Side-chain substitutions in an antibody Fv directed at a nickel-type superoxide dismutase maturation protease

The target, a nickel-type superoxide dismutase maturation protease from Cyanophyceae, is modelled as this sequence: MKLRLKLRRDWKEIGLWTLGKRWRFRVTGNSMLPTLHSGEDVLVCPIPRTVKIFPGEIIICRHPQRPSIRLVKRVTEAFYDGSCYVLSDNECEGSDSRSFGVVARELIIGKVTSRLI

The starting Fv comprises heavy-chain (HC) and light-chain (LC) variable domains: VH: EVQLVQSGAEVKKPGSSVKVSCKASGGSFRTGVFSWVRQAPGQGLEWMGAIFVLIGYTLYAQKFQGRVTITADESTSTAYMELSSLRSEDTAVYYCARVSFFSFAALYWGQGTLVTVSS VL: NFMLTQPHSVSESPGKTVTISCTRSSGSFSRDDVQWYQQRPGSAPTTVIYEGNKRPSGVPDRFSGSIDSSSNSASLTISGLKTEDEADYYCQSIDDDDFTLVFGGGTKLTVL

Predicted starting complex, target first:
Amino acid sequence: MKLRLKLRRDWKEIGLWTLGKRWRFRVTGNSMLPTLHSGEDVLVCPIPRTVKIFPGEIIICRHPQRPSIRLVKRVTEAFYDGSCYVLSDNECEGSDSRSFGVVARELIIGKVTSRLI
Amino acid sequence: EVQLVQSGAEVKKPGSSVKVSCKASGGSFRTGVFSWVRQAPGQGLEWMGAIFVLIGYTLYAQKFQGRVTITADESTSTAYMELSSLRSEDTAVYYCARVSFFSFAALYWGQGTLVTVSS
Amino acid sequence: NFMLTQPHSVSESPGKTVTISCTRSSGSFSRDDVQWYQQRPGSAPTTVIYEGNKRPSGVPDRFSGSIDSSSNSASLTISGLKTEDEADYYCQSIDDDDFTLVFGGGTKLTVL
């Protein structure tokens, strides 16, 4: 319960988007309900390989077996090698680490930092 | 050295629309953020909305949602604010401002445009 | 969302120091996101303080800004008051929840 970070709207994030330091991602599907709804936009920050990822963060990653597919998931465990165990916030949506295992660091594209209106 | 020059005063009837222009010079218009603020006679400053020109993103104060449209034309370096369904309460001086990305400090202001709504 | 409350008016003599308060009704000032604008009669506003305590080029150092987290208030301080400082002063901050800019009600400064 306490691992789940709340996403908020943030004026400064729109400025960072204008400066090319964020990119816009549109959520599809219901895997992050109730936190994120299908059709909702979020802002994403790239994560340099040297930056740690923490439990409770929401990330964009490539599916480990179908890397053309991009997923939005919550990190529940971050490992020493930079890999993460990720879950959908919607427990009924099992297309997460319960089915495909840990996500290698090189498949992690960015961290969700804020919501848009 | 940014300068903002607004269109001239207007007198409008209730129910009509007004479109105020704000021509920018100096600085890069494309990377600009332009805010619109109004001031009714004897009253304080009231924020209406803003446009982030480069990404084409607009924000509107809830009070004006559905009545205000903020646009920008890069080819003329001009921002616009259009307010529809005018009432006498919309009588005010309308200011454009260029704001900073992060603090939204209005570091450059236009001279203001008086819009009078009378029947 | 929140409101910014300023005194309606303040007055002080030339050469003295005045402080204008700006109190936020809910939530806290963060990241020094408070601006102060000066508006002389018949003129557009100009910025005297941004980001809590910074002065734009051309604003004299007798203008200063501060934020007091314990009282959830921001302050504009003008030392060495001059008659040209007589104006309306507005504080402004950001409401992230509604993506709005919020202005205080304004303070009329009279220099007697």

The site comprises a largely hydrophobic target helix spanning W11 to L19, the preceding loop from R8 to D10, and the C-terminal L116 and I117. Binder residues are marked HC or LC, unmarked residues belong to the target, and numbering is sequential along each chain. Each mutant is made from, and compared with, the best design so far, called the template. All structures and changes in binding are predictions, not measurements.

For binding to the target, HC F104P is predicted to be beneficial. Both residues rest against W11 from CDR-H3, but with proline in place HC V33, HC F52 and HC V99 also reach this tryptophan. LC D96 loses its contact and backbone hydrogen bond with W11, along with an unfavourable approach to the like-charged D10. The smaller ring may let W11 settle further into the heavy chain. This mutant becomes the template.

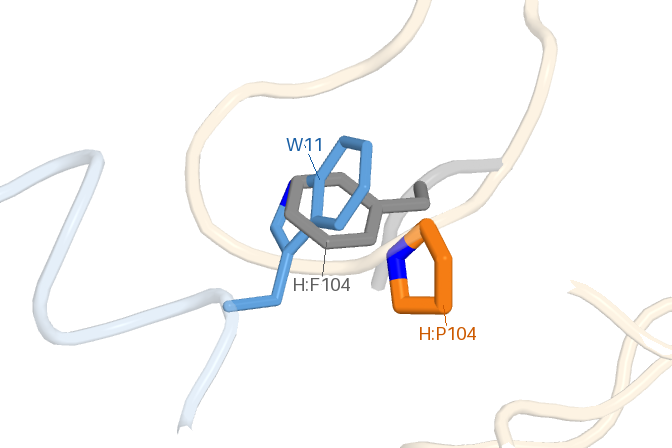
HC F104P beside target W11, with the old binder laid onto the new pose, the old side chain gray, the new one orange and the target blue. In every panel, a dashed line is a polar contact in that particular model; a bond that most other predictions lack is treated as absent in the text.

Judged against the template, HC Y57A/LC L101G confers greatly diminished predicted binding. HC Y57 lies against I14, W17 and L116, whereas LC L101 only grazes W11. The mutant cannot be placed reliably on the target. Loss of the tyrosine ring is a plausible cause, but the two substitutions cannot be separated here.

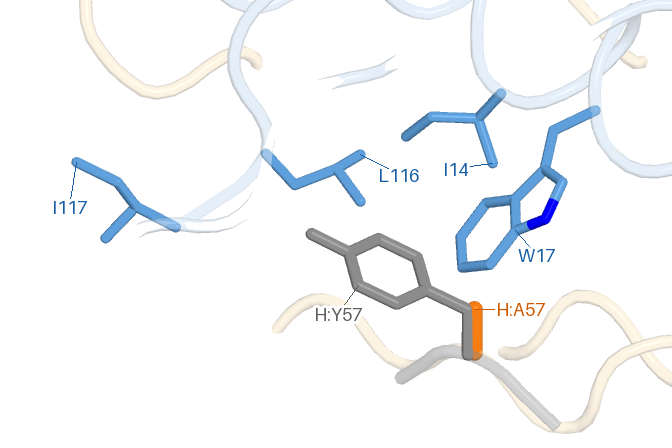
HC Y57A laid onto the earlier design's pose, with target I14, W17, L116 and I117.

The HC L59K mutant is computed to bind much more weakly than the template. The leucine forms part of the nonpolar surface around W11, and no dependable complex emerges with lysine. The likely difficulty is the cost of burying a charge beside the indole ring.

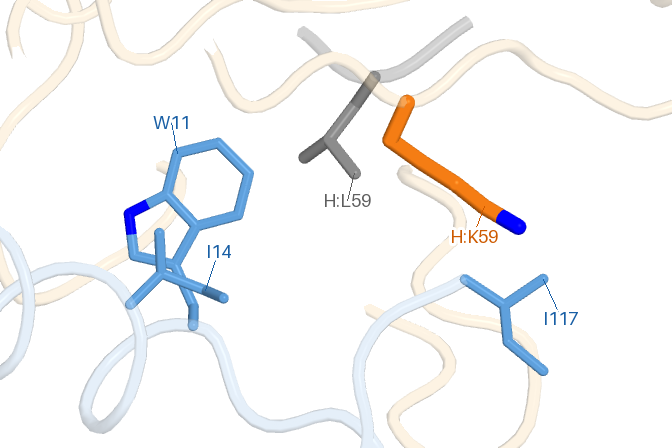
HC L59K with target W11, I14 and I117.

Under HC Y57N, interaction with the target is expected to be strongly disfavoured. The binding geometry becomes uncertain, so no new contacts can be assigned. A short polar amide probably cannot cover I14, W17 and L116 as tyrosine does, and here the loss requires no accompanying light-chain substitution.

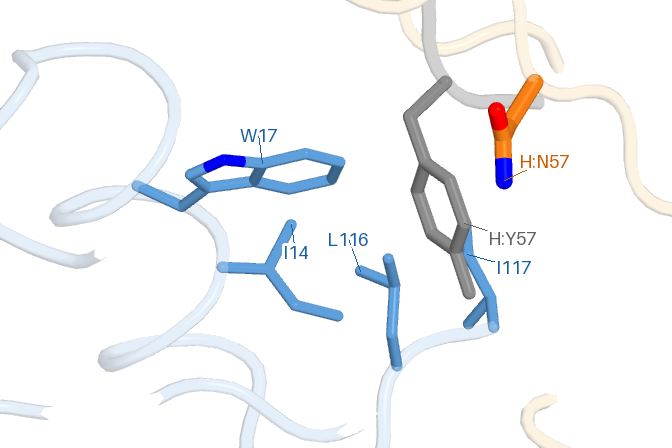
HC Y57N with target I14, W17, L116 and I117.

HC A50H is predicted to render the binder less potent than the template. The alanine makes only marginal contact with W11, and the histidine mutant has no well-defined placement. A bulky, polar imidazole may crowd the space that the tryptophan occupies.

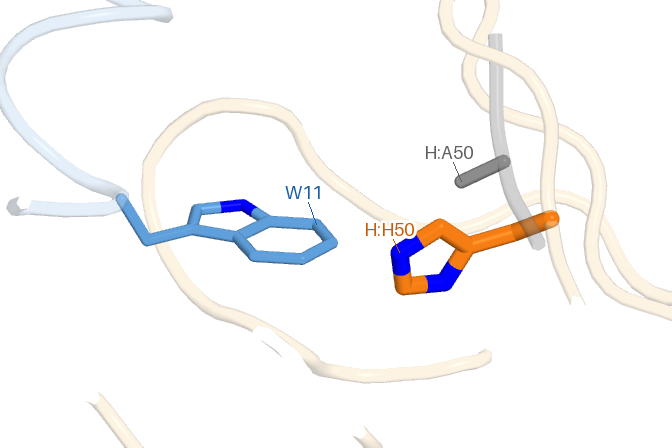
HC A50H with target W11.

If HC F52E is made, the binder is expected to bind far worse. The phenylalanine touches both W11 and I14, while the glutamate mutant yields no trustworthy arrangement. Exchanging an aromatic ring for a carboxylate presumably both removes packing and brings charge to a hydrophobic face.

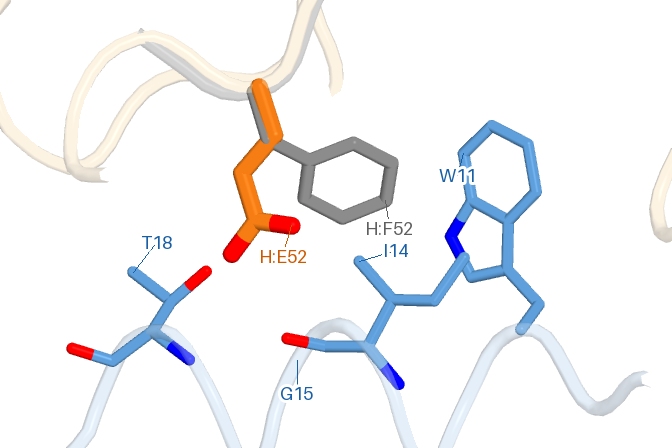
HC F52E laid onto the earlier design's pose, with target W11, I14, G15 and T18.

For predicted binding, HC L54R is highly beneficial. Leucine simply rests against T18, whereas arginine donates a hydrogen bond to its backbone. Carbonyls near the C-terminal end of a helix often lack partners, which may explain why a guanidinium group suits this spot. The gain comes despite the loss of a backbone hydrogen bond from LC D97 to R9, and the substitution is carried forward.

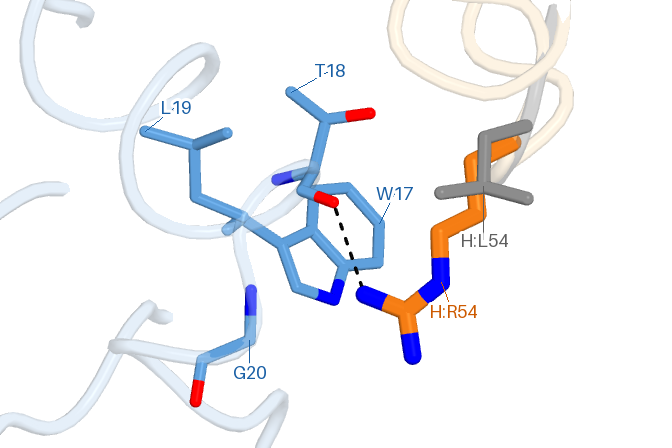
HC L54R with target W17, T18, L19 and G20.

Relative to this template, HC Y57M confers sharply diminished binding in the model. The tyrosine now hydrogen-bonds to the L116 backbone as well as contacting I14, W17 and L116. Methionine keeps I14 and reaches I117, but gives up W17, L116 and the hydrogen bond, suggesting that hydrophobicity alone is insufficient.

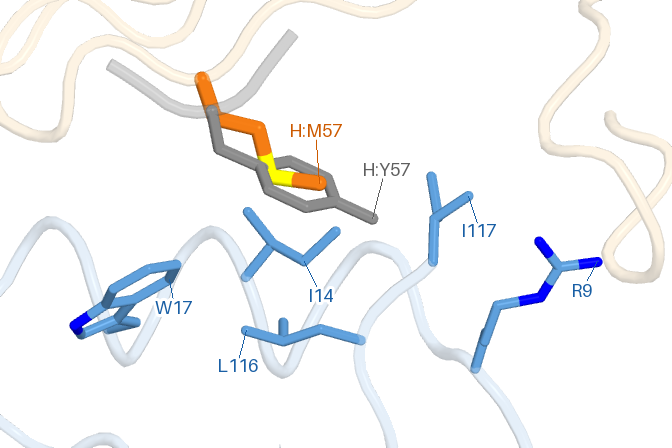
HC Y57M with target R9, I14, W17, L116 and I117.

The HC I55V mutant is computed to bind more strongly than the template. Isoleucine touches W17 and T18, while valine, still β-branched but one carbon smaller, touches only W17. The contacts do not explain the improvement. HC V55 joins the template.

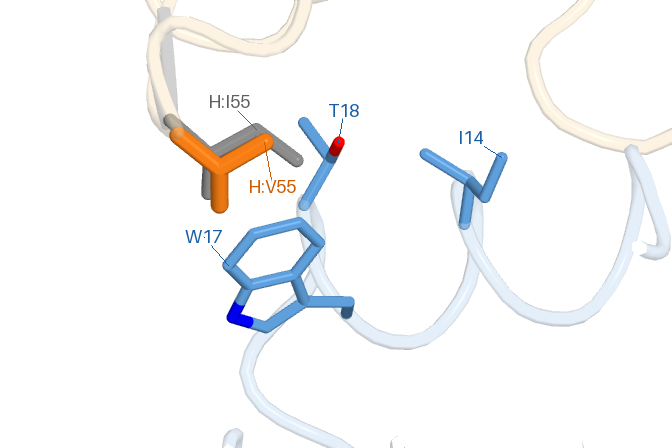
HC I55V with target I14, W17 and T18.

Under LC D98E, the modelled interaction is essentially unaffected. Both residues make a backbone hydrogen bond with R9, which appears indifferent to the length of the acidic side chain. The template keeps its aspartate.

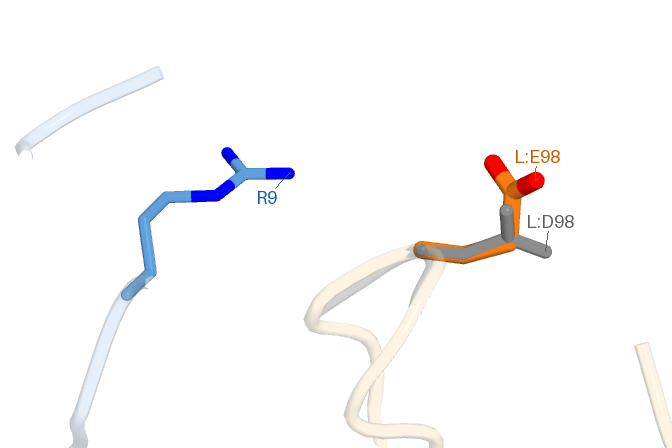
LC D98E with target R9.

HC S100T/F101L is predicted to make the binder more potent than the template. HC T100 preserves the serine's backbone hydrogen bond with W11, and HC L101 meets G15, T18 and L19 where phenylalanine met only L19. HC T31 gains contact with T18 and HC F102 with G15 and L16, although HC F52 loses G15. CDR-H3 seems to fit the helix more closely, but neither substitution can be credited alone. Both are retained.

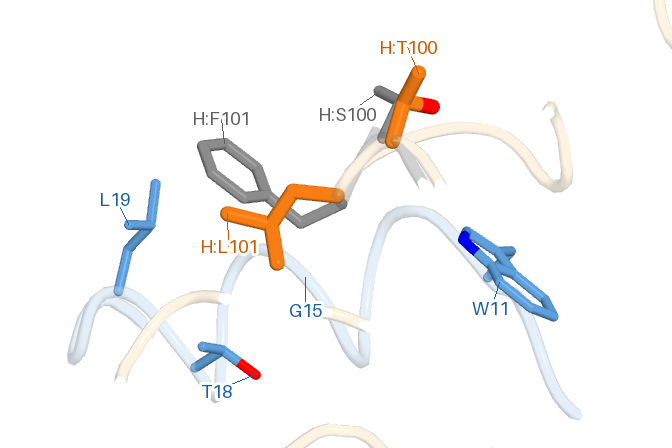
HC S100T/F101L with target W11, G15, T18 and L19.

If HC F102W is made, the binder is expected to bind about equally well. Tryptophan maintains the phenylalanine's contacts with K12, L16 and L19 but not G15. The position apparently accepts either aromatic ring without rewarding the larger one, and phenylalanine stays.

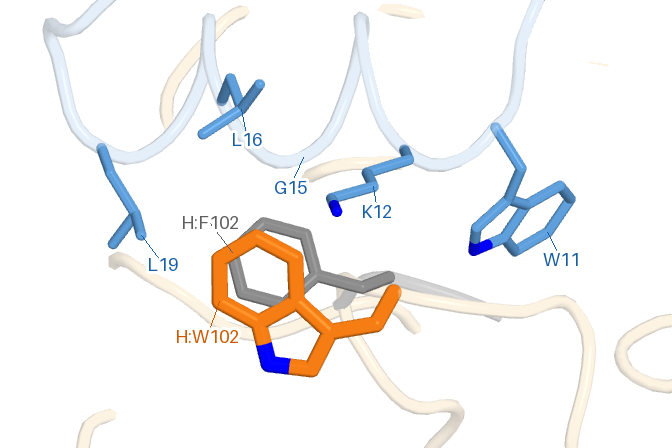
HC F102W with target W11, K12, G15, L16 and L19.

For binding to the target, HC F52L/LC F99W is predicted to be severely detrimental. HC L52 keeps I14 but exchanges W11 for W17. LC W99 retains the contacts with R9, D10, W11 and I14, adding I117 and a hydrogen bond to the L116 backbone. Elsewhere, HC T31 shifts from T18 to L19, HC L101 gains a main-chain hydrogen bond with G15, and HC R54 loses both its packing and its hydrogen bond at T18. The losses at W11 and T18 may outweigh the gains, though the share of each substitution is unresolved.

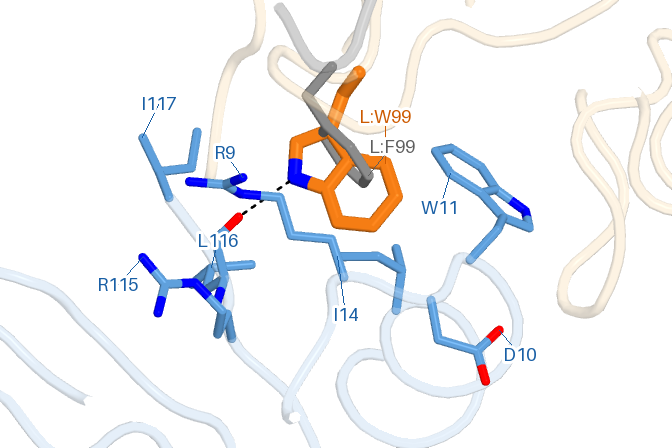
LC F99W with target R9, D10, W11, I14, L116 and I117, the old binder laid onto the new pose.

Judged against the template, HC L101P confers diminished predicted binding. Proline holds G15 and L19 but loses T18. The HC R54 hydrogen bond to T18 and the HC V33 contact with W11 also disappear, while HC T31 moves from T18 to L19 and HC F52 picks up G15 and T18. The shorter, constrained residue may alter how the loop seats the helix.

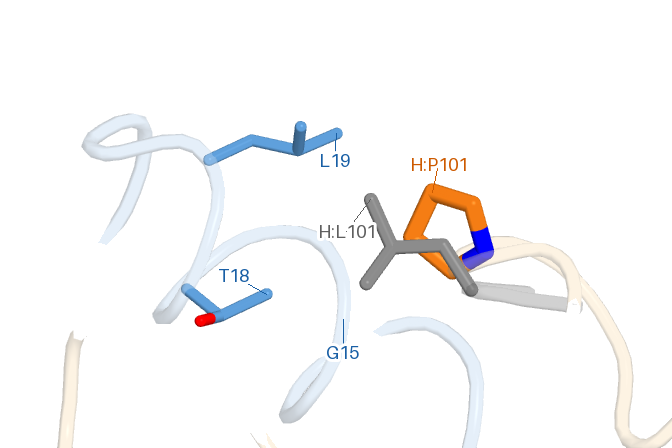
HC L101P with target G15, T18 and L19.

The HC Y57K mutant is computed to bind more weakly than the template. Lysine still lies along I14 and W17 but loses the contact and hydrogen bond with L116, and the backbone hydrogen bond to R9 passes from LC D98 to LC D97. Keeping W17 may be why the penalty is milder than with methionine.

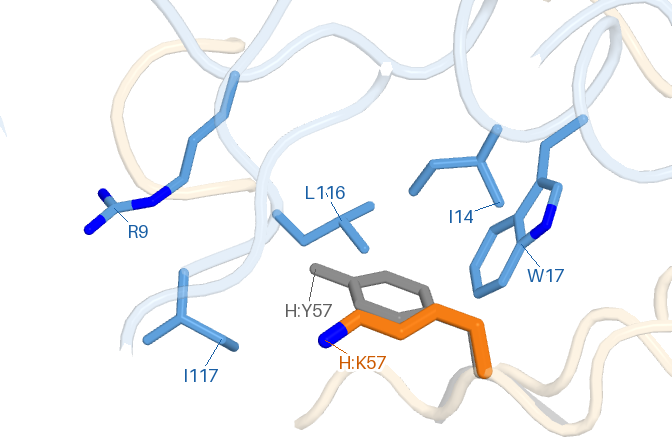
HC Y57K with target R9, I14, W17, L116 and I117.

The best design carries HC L54R/I55V/S100T/F101L/F104P and an unchanged light chain. Its interface is modelled with confidence, and it is predicted to bind far better than the starting Fv.

Its sequence is: VH: EVQLVQSGAEVKKPGSSVKVSCKASGGSFRTGVFSWVRQAPGQGLEWMGAIFVRVGYTLYAQKFQGRVTITADESTSTAYMELSSLRSEDTAVYYCARVTLFSPAALYWGQGTLVTVSS VL: NFMLTQPHSVSESPGKTVTISCTRSSGSFSRDDVQWYQQRPGSAPTTVIYEGNKRPSGVPDRFSGSIDSSSNSASLTISGLKTEDEADYYCQSIDDDDFTLVFGGGTKLTVL

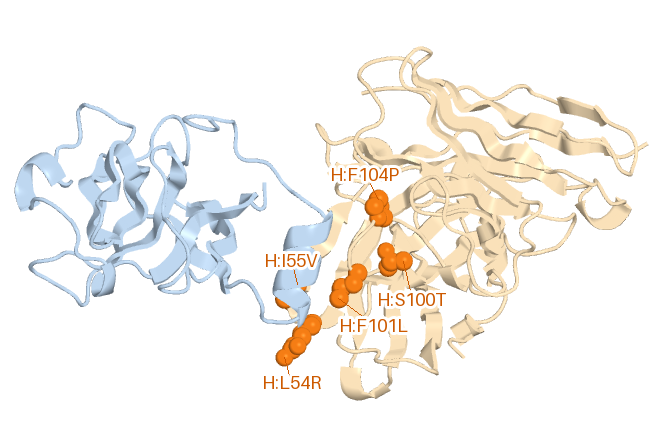
The final complex, with the target pale blue, the binder pale orange and side chains that differ from the start as orange spheres.

The predictions favour a binder that surrounds target W11 with nonpolar side chains: HC V33, HC F52, HC L59, HC V99 and LC F99, with a compact proline at HC 104 and a small residue at HC 50. Across I14, W17 and L116 they favour tyrosine at HC 57, which combines aromatic packing with a hydrogen bond, and valine over isoleucine at HC 55. Toward the end of the helix they prefer arginine at HC 54, bonded to the T18 backbone, leucine at HC 101 paired with threonine at HC 100, and an aromatic ring at HC 102. Either acidic residue serves at LC 98.

They disfavour charge or added bulk beside W11, every tested replacement of HC Y57, proline at HC 101, and the HC F52L/LC F99W pair. Added contacts alone do not ensure better predicted binding, particularly when they come at the expense of those at W11 and T18.